Side-chain swaps in an antibody Fv against a PEGA domain-containing protein

The target is a PEGA domain-containing protein from candidate-phyla bacteria, and the sequence may cover just one domain. The site combines glutamate-rich strand surface with neighbouring loops. Every structure and outcome here is computed, and no binding has been measured.

Target sequence: MIAFGGYSLWLASKNKKKVQAFLDQNPNAAKVYIKNKIGALGSGSLGVYSVDGEARNMVMMFSEGTKTGFYLTPGAHTITVGYQKTRASLVYQSVNTTYEPTELEIEVEAYKTYQLSFNEKEEHFDFEEKN

Starting Fv: VH: DVQLQESGPSLVKPSQTLSLTCSVTGDSSNIHVWSWIRKFPGNRLEYMGYVALLGRTRYNPSLKSRISITRDTSKNQYYLDLNSVTTEDTATYYCANNNLDYWGQGTLVTVSA VL: DIVLTQSPATLSVTPGNSVSLSCRASQSIRITLHWYQQKSHESPRLLIKYASTLESGIPSRFSGSGSGTDFTLSINSVETEDFGMYFCQQNLKLTPTFGGGTKLEIK

Backbone model:
């Protein structure tokens, strides 16, 4: 069993420095929150795999307590996203559903905040400005 | 490096459709939005609109009923159609990326009878 | 629409002297203002982003300042290759707009 405290804190600190350098170079960046779902019947997790063809490790991710998200420069972007949900099975312990990766074309304005979510009923991603 | 090159007719008659092509060569792997900008006589610049890789568009409201921007990603070509042109559409037309830091050389289009 | 007004329209300068070019926005755009140079028969070239950040490869004699509505591009000791048009551009909103330009010409 690996203790996550020291190594995880070091990685979080390194990511914070990378993100701060990005924000220093992009002072008008937009902020996008990722909405995950946790419930009694299961969970849903939204992942951002790429931004403008750049792999996830190049995405300017942030954490604010239990909330996560990423920064984008103003303008249009193409992002690749995915969603996975877990639900109880009648015969087995649980069933994972992994939705096919989807490319979204989105627009963000300078200094604005947005939310990225997945509508499980309609099976599509939603991208909307957050006040 | 990436290179953008505009092409199309240099003379168009009033009421016709102005049709231009932006051909992209070189390493365009980090370009996902293609914009059109025009420069009028007298040096005024106007952003016309864009098309993104999967077909999303945004047009300048001043042009919205007349403009269409499309793409053929297999040819790495991006197209501007401007309908019902008048002499006021005479300009040098440029294609550029989303950040407007890569521009084509521009092509002058004259609208004249 | 956000209107950018550049002044003067034309600026005559002897090489070696310094100049300042003005761009005024019709509403606050914070620091979301960029400067372009366009020489004869060339495409626009980005010089300054976010009001004051020098683009890579641009000579240090170029500098920018301002925020909100009033912005300045400064050229310290103008060189002969600096003559041409200068435009400001904002992208606070999704449709960018440009200023009317300042022509920098030899005196």
């Amino acid at each position: 069993m690996i203790a996550f405290g020291g190594y995880s804190l070091w990685l979080a600190s390194k990511n914070k420095k990378k993100v701060q350098a990005f924000l220093d170079q992009n002072p008008n960046a937009a902020k996008v929150y990722i909405k995950n779902k946790i419930g009694a019947l299961g969970s849903g997790s939204l992942g951002v795999y790429s931004v403008d063809g750049e792999a996830r490790n190049m995405v300017m991710m942030f954490s604010e307590g239990t909330k996560t998200g990423f920064y984008l420069t103003p303008g249009a972007h193409t992002i690749t996203v995915g969603y996975q949900k877990t639900r109880a099975s009648l015969v087995y312990q649980s069933v994972n559903t992994t939705y096919e990766p989807t490319e979204l074309e989105i627009e963000v304005e300078a200094y604005k905040t947005y939310q990225l979510s997945f509508n499980e009923k309609e099976e599509h991603f939603d991208f909307e400005e957050k006040n | 490096d990436v290179q953008l090159q505009e092409s199309g007719p240099s003379l168009v008659k009033p009421s016709q459709t102005l049709s231009l092509t932006c051909s992209v060569t070189g390493d365009s792997s980090n370009i996902h939005v293609w914009s059109w900008i025009r420069k009028f006589p007298g040096n005024r610049l106007e952003y016309m609109g864009y098309v993104a890789l999967l077909g999303r568009t945004r047009y300048n409201p001043s042009l919205k009923s007349r403009i269409s921007i499309t793409r053929d990603t297999s040819k790495n070509q991006y197209y501007l159609d401007l309908n019902s042109v008048t002499t006021e559409d005479t300009a040098t037309y440029y294609c550029a990326n989303n950040n407007l830091d890569y521009w084509g050389q521009g092509t002058l289009v004259t609208v004249s009878a | 629409d956000i209107v950018l007004t550049q002044s003067p329209a034309t600026l005559s300068v002897t090489p070696g002297n310094s100049v300042s070019l003005s761009c005024r926005a019709s509403q606050s755009i914070r620091i979301t203002l960029h400067w372009y140079q366009q020489k004869s028969h060339e495409s626009p070239r980005l010089l300054i982003k976010y009001a004051s950040t020098l683009e890579s490869g641009i000579p240090s004699r170029f500098s920018g300042s301002g925020s909100g509505t009033d912005f300045t591009l400064s050229i310290n000791s103008v060189e002969t290759e600096d003559f041409g048009m200068y435009f400001c551009q904002q992208n606070l909103k999704l449709t960018p707009t440009f200023g009317g330009g300042t022509k920098l010409e030899i005196k």

Numbering is sequential along each chain. Binder residues are marked VH or VL; unmarked residues are the target's. Initially, VH lies along the strand carrying E103, E105 and E107 and reaches D52 and A76, while VL meets the N26–N28 loop, E109 and Y111. Each trial modifies the reference, the best design so far.

1. Do VH R56K and VL N91L disrupt association with the target? Prediction: no, they promote it. VH K56 keeps the backbone hydrogen bond to E105 and the packing against E105 and E107, but loses arginine's salt bridge to E107, which therefore seems dispensable. VL 91 stays peripheral, and VL L94 gains contact with G75. Neither swap can be credited alone; both enter the reference.

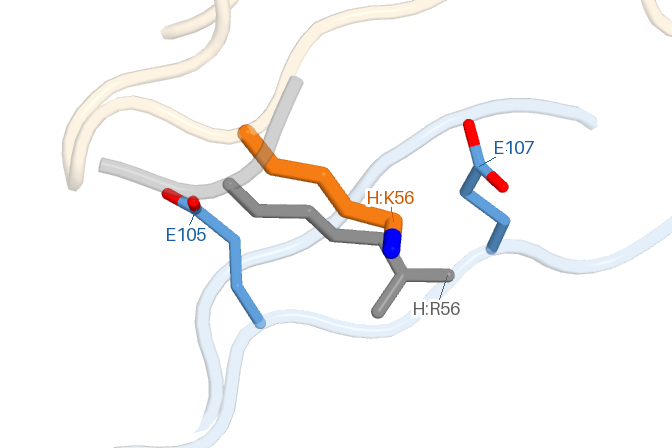
VH R56K beside E105 and E107, with the old side chain gray, the new one orange and target residues blue. Throughout, dashed lines are the polar contacts of just the one model drawn; only those that persist from model to model count as bonds in the text.

2. What do VH V33T, L53R and K56L do to affinity? Prediction: they raise it. VH T33 rests against A76 as valine did, VH R53 retains the backbone bond to E105, and VH L56 keeps lysine's contacts without its charge. These unchanged contacts do not explain the gain, although more positive charge at VH 53 may suit the acidic surroundings. All three carry forward.

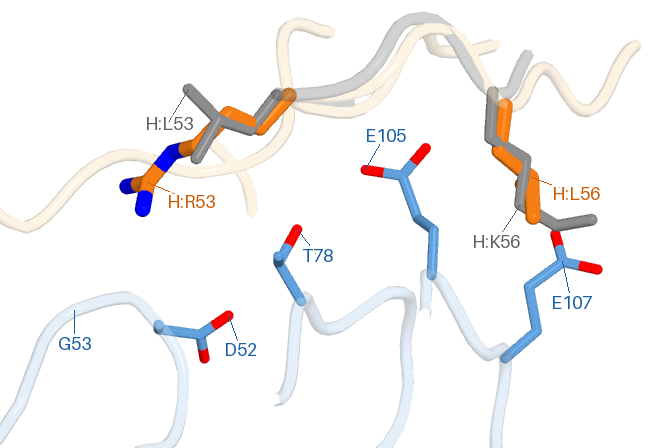
VH K56L and L53R with D52, G53, T78, E105 and E107.

3. Is binding impaired by VL R30S, Y50T and L92K? Prediction: yes, severely. VL S30 adds a hydrogen bond to Y111, but VL K92 gives up leucine's packing there. The small VL T50 only grazes the loop that tyrosine covered from N26 to N28, and loses the hydrogen bond to N28. The lost packing probably outweighs the new bond. The reference stands.

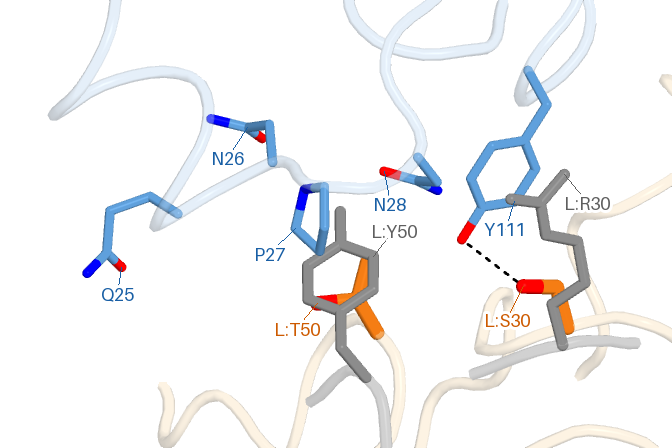
VL Y50T and R30S with Q25, N26, P27, N28 and Y111.

4. Do VH A52G and N99Y disrupt association? Prediction: yes, badly, and the Fv has no reliable placement. Glycine removes the methyl that VH A52 sets against E105, while tyrosine adds bulk at VH 99, which had no consistent target contact. The cause is unclear, and both are dropped.

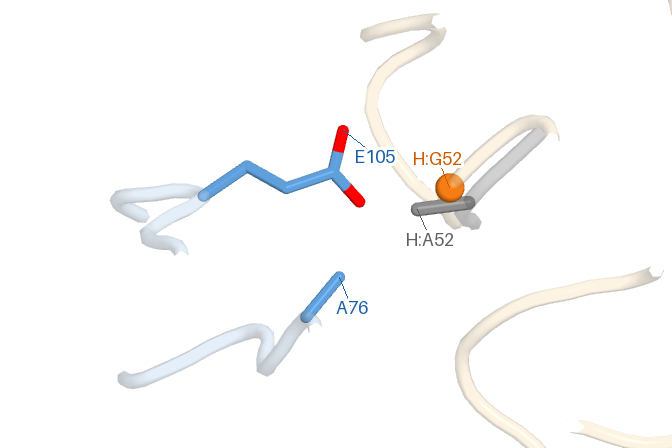
VH A52G overlaid on the reference pose, near A76 and E105.

5. What do VH L56T and VL R30L do to affinity? Prediction: they reduce it sharply, leaving the binding mode uncertain. In the reference, VH L56 lies against E105 and E107, and VL R30 against Y111. Threonine may be too short to cover the glutamates, though the VL swap could equally be responsible. Neither is kept.

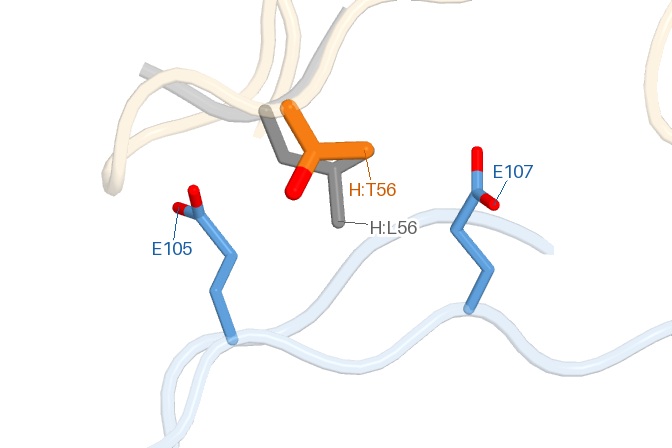
VH L56T overlaid on the reference pose, near E105 and E107.

6. Is binding impaired by VH Y50W, VH G55S and VL L91M? Prediction: yes, greatly, with no dependable pose. Tryptophan lacks the hydroxyl with which VH Y50, lying against A76, can bond to E107. Serine may strain the turn where VH G55 bonds to E105 through its backbone. VL L91 had only marginal contacts. The reference stays.

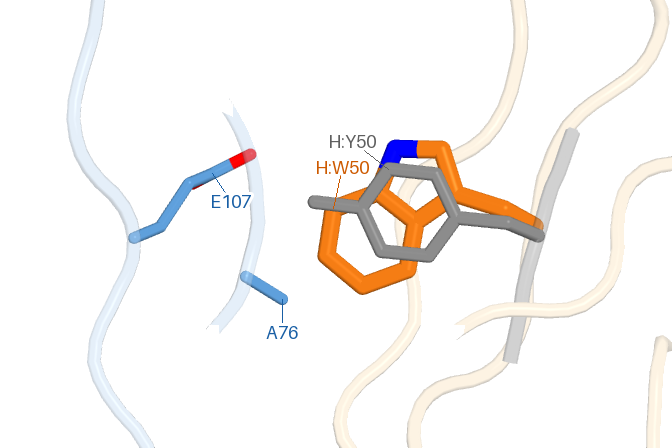
VH Y50W with A76 and E107.

7. Do VL T32A, L91N and P96L disrupt association? Prediction: no, they promote it. VL A32 withdraws from N28 and Y111, the restored VL N91 forms a backbone hydrogen bond to N28, and VL 96 still has no regular contact. VH Y50 and R53 gain hydrogen bonds to the backbones of A76 and D52, respectively, suggesting that the whole Fv settles differently. This becomes the reference.

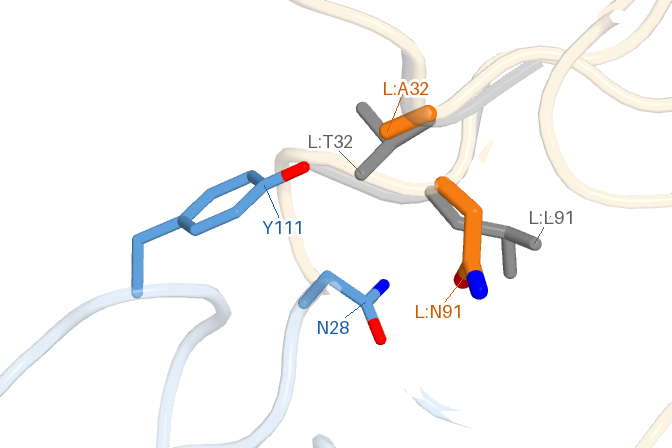
VL T32A and L91N with N28 and Y111.

8. What do VH A52G, VH N99Y and VL L92V do to affinity? Prediction: they leave it about level. VH G52 loosens contact with E105, VH Y99 reaches T73, and VL V92 preserves the packing against Y111; VH Y50 loses its bond to A76. The same VH pair fared poorly in trial 4, so its effect apparently depends on the surrounding sequence. The reference is retained.

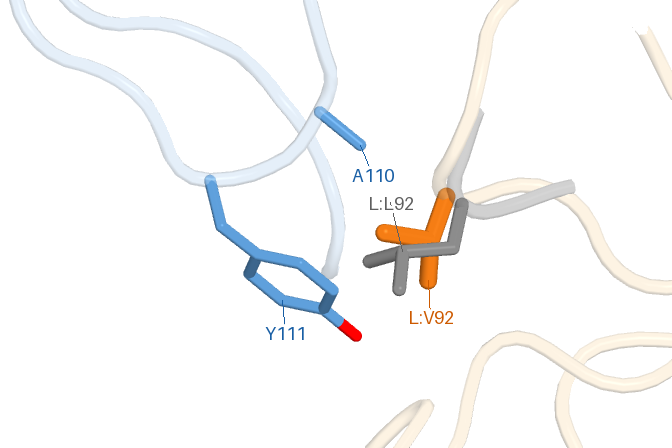
VL L92V with A110 and Y111.

9. Is binding impaired by VH N30R, VH R53K and VL L92Q? Prediction: yes, strongly. VH 30 still only brushes E54, and VL Q92 still meets Y111. VH K53 trades arginine's D52 contacts for T78 packing and an E103 salt bridge. VH Y50 loses its bond to A76, and VL N91 bonds differently to N28. No single change clearly explains the drop, and all are discarded.

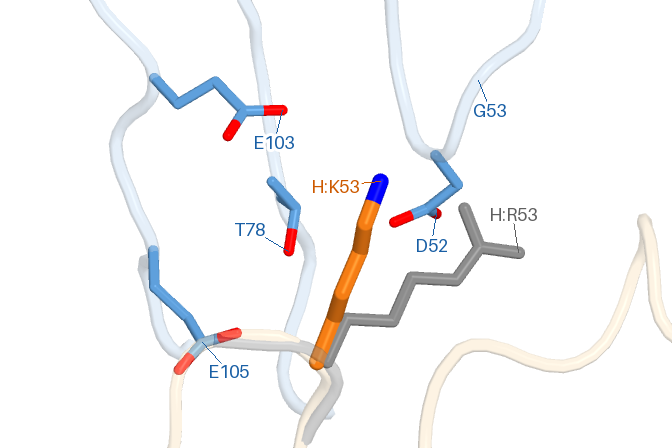
VH R53K with D52, G53, T78, E103 and E105.

10. Do VH T33N, VH L54Y and VL Y50N disrupt association? Prediction: yes, profoundly, and no convincing complex emerges. The swaps alter packing at A76, at T78 and E105, and along N26–N28, respectively. Asparagine is unlikely to cover that loop as a tyrosine ring does, but the effects cannot be separated. The reference holds.

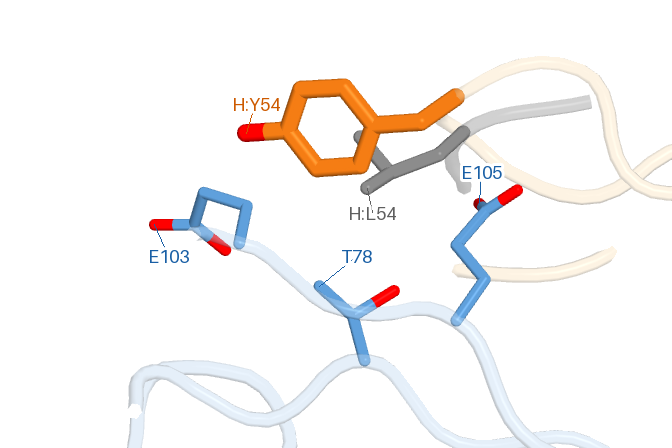
VH L54Y with T78, E103 and E105.

11. What do VH A52H, VH L56Y and VL N91R do to affinity? Prediction: they reduce it steeply, with the orientation unresolved. Both VH swaps put rings where smaller side chains lay against E105, and VL R91 lengthens a residue bonded to N28. Crowding is a plausible cause. None carries forward.

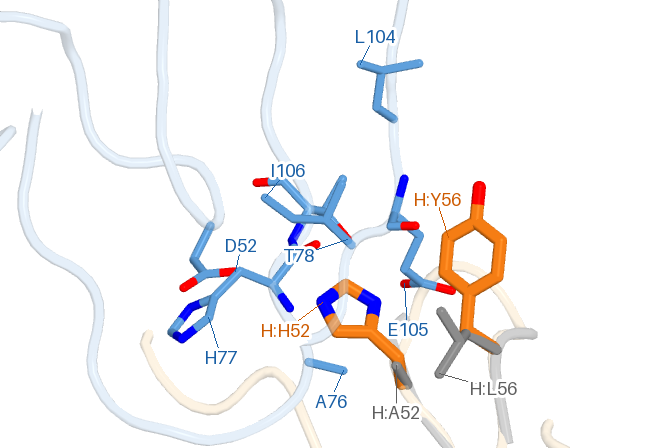
VH L56Y and A52H overlaid on the reference pose, with D52, A76, T78 and E105 among the residues drawn.

12. Is binding impaired by VH Y50N, VL Y50F and VL L94F? Prediction: yes, heavily, and the pose is uncertain. VH loses the tyrosine bonded to A76 and E107, and VL loses the hydroxyl available to N28. VL F94 also adds bulk where leucine fits against P74, E107 and E109. Any of these could contribute. The reference is unchanged.

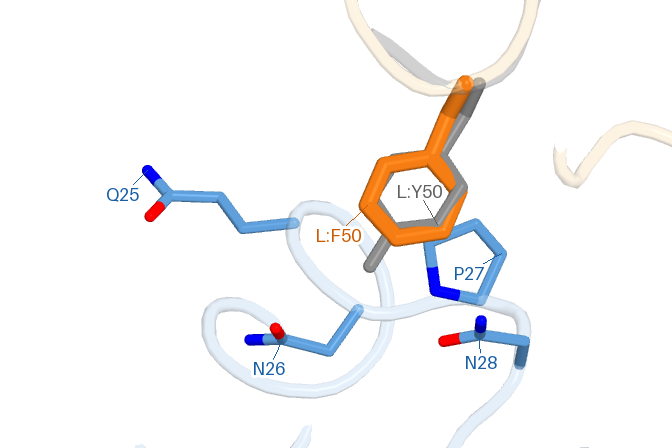
VL Y50F overlaid on the reference pose, near Q25, N26, P27 and N28.

13. Do VH Y50F, R53K and L54I disrupt association? Prediction: yes, severely, with no trustworthy placement. Phenylalanine cannot supply tyrosine's side-chain hydrogen bonds near A76 and E107. Lysine replaces the arginine at D52, and isoleucine branches closer to a backbone that bonds to E105, perhaps spoiling the fit. All are set aside.

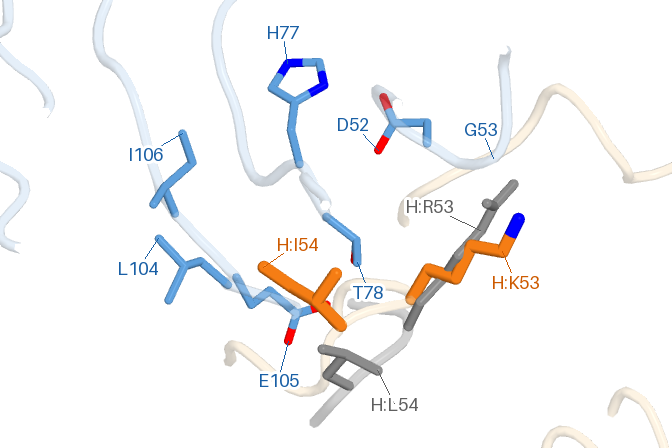
VH L54I and R53K overlaid on the reference pose, with D52, T78, E105 and I106 among the residues drawn.

14. What do VH L54Y, VL I31M and VL Y50M do to affinity? Prediction: they reduce it greatly. VH Y54 keeps leucine's contacts and adds packing and a hydrogen bond at E103. However, VL M31 leaves P27, and VL M50 loses both the N26 contact and the N28 hydrogen bond. VH's bonds to A76 and D52 also disappear. Reaching E103 apparently cannot compensate, and the reference remains.

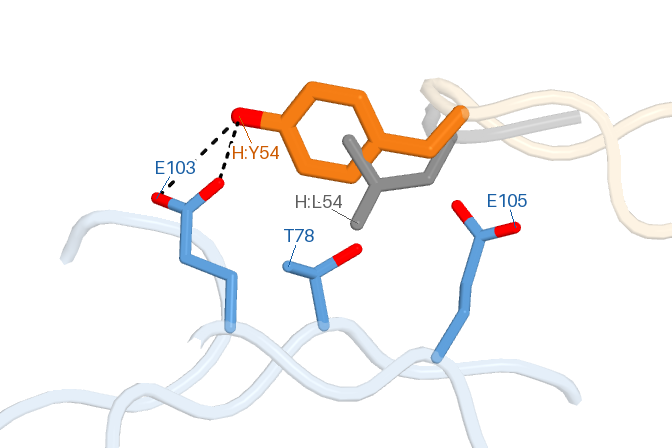
VH L54Y alongside T78, E103 and E105.

15. Is binding impaired by VH L54I, VL I31M and VL N91F? Prediction: yes, drastically, and no stable arrangement is found. The swaps reshape the side chains against T78 and E105 and against P27, and put a large nonpolar ring near N28. The first two also appear in earlier losses, but never alone. None is adopted.

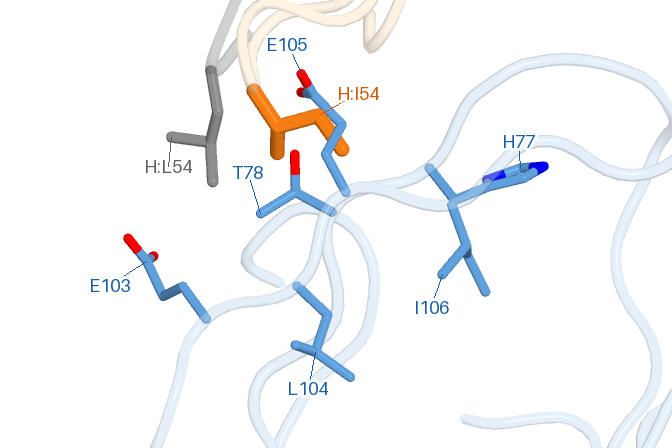
VH L54I overlaid on the reference pose, with T78, E103 and E105 among the residues drawn.

16. Do VH R53K and VL R30K disrupt association? Prediction: no, it is essentially unaffected. VL K30 lies against Y111 as arginine did. VH K53 loses the D52 contacts but keeps its backbone bond to E105. Those D52 contacts thus seem optional, and VH R53K alone is unlikely to explain trials 9 and 13. The reference stays.

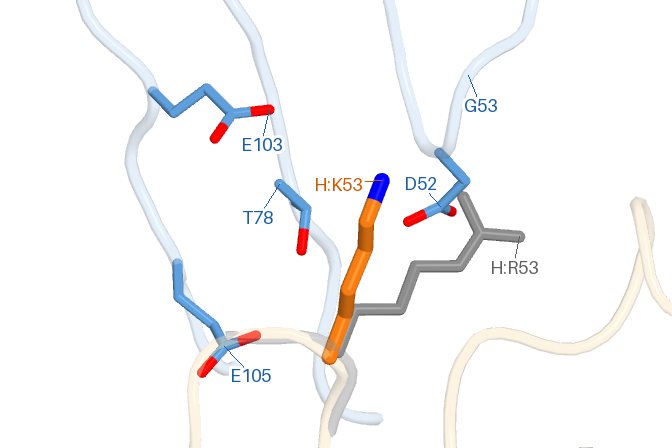
VH R53K near D52, G53, T78, E103 and E105.

The best design is that of trial 7, which differs from the start by VH V33T, L53R and R56L and VL T32A and P96L. Its predicted binding is far better, though its modelled interface is only moderately confident.

Final Fv: VH: DVQLQESGPSLVKPSQTLSLTCSVTGDSSNIHTWSWIRKFPGNRLEYMGYVARLGLTRYNPSLKSRISITRDTSKNQYYLDLNSVTTEDTATYYCANNNLDYWGQGTLVTVSA VL: DIVLTQSPATLSVTPGNSVSLSCRASQSIRIALHWYQQKSHESPRLLIKYASTLESGIPSRFSGSGSGTDFTLSINSVETEDFGMYFCQQNLKLTLTFGGGTKLEIK

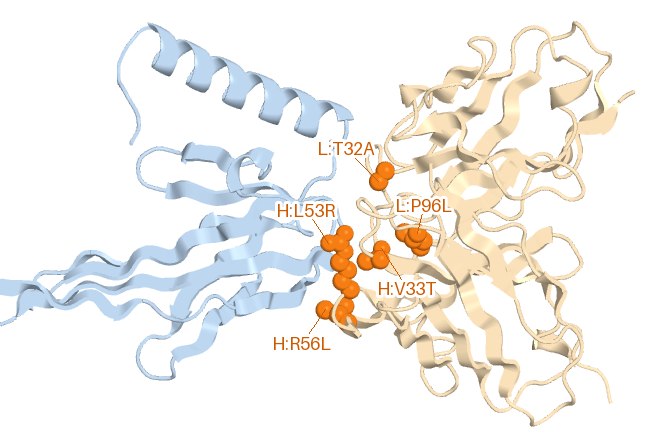
The final complex, with the target pale blue, the binder pale orange and side chains that differ from the start as orange spheres.

Because the swaps come in groups, the target's preferences are inferences. Along the acidic strand, the predictions favor keeping the backbone of VH 53–56 bonded to E105, with arginine or lysine at VH 53, leucine at VH 54 and 56, and glycine at VH 55. VH R58 supplies a salt bridge to E107, so VH 56 need not. Tyrosine at VH 50 offers both packing and hydrogen bonding between A76 and E107.

At the loops, they favor VL Y50 across N26–N28, VL I31 at P27, and VL N91 by N28 alongside the small VL A32. Y111 suits arginine or lysine at VL 30 and leucine or valine at VL 92, while VL L94 covers P74, E107 and E109.

The predictions argue against replacing either Y50 or VH L54, putting bulky residues at VL 91, and sacrificing loop packing for an extra polar contact elsewhere.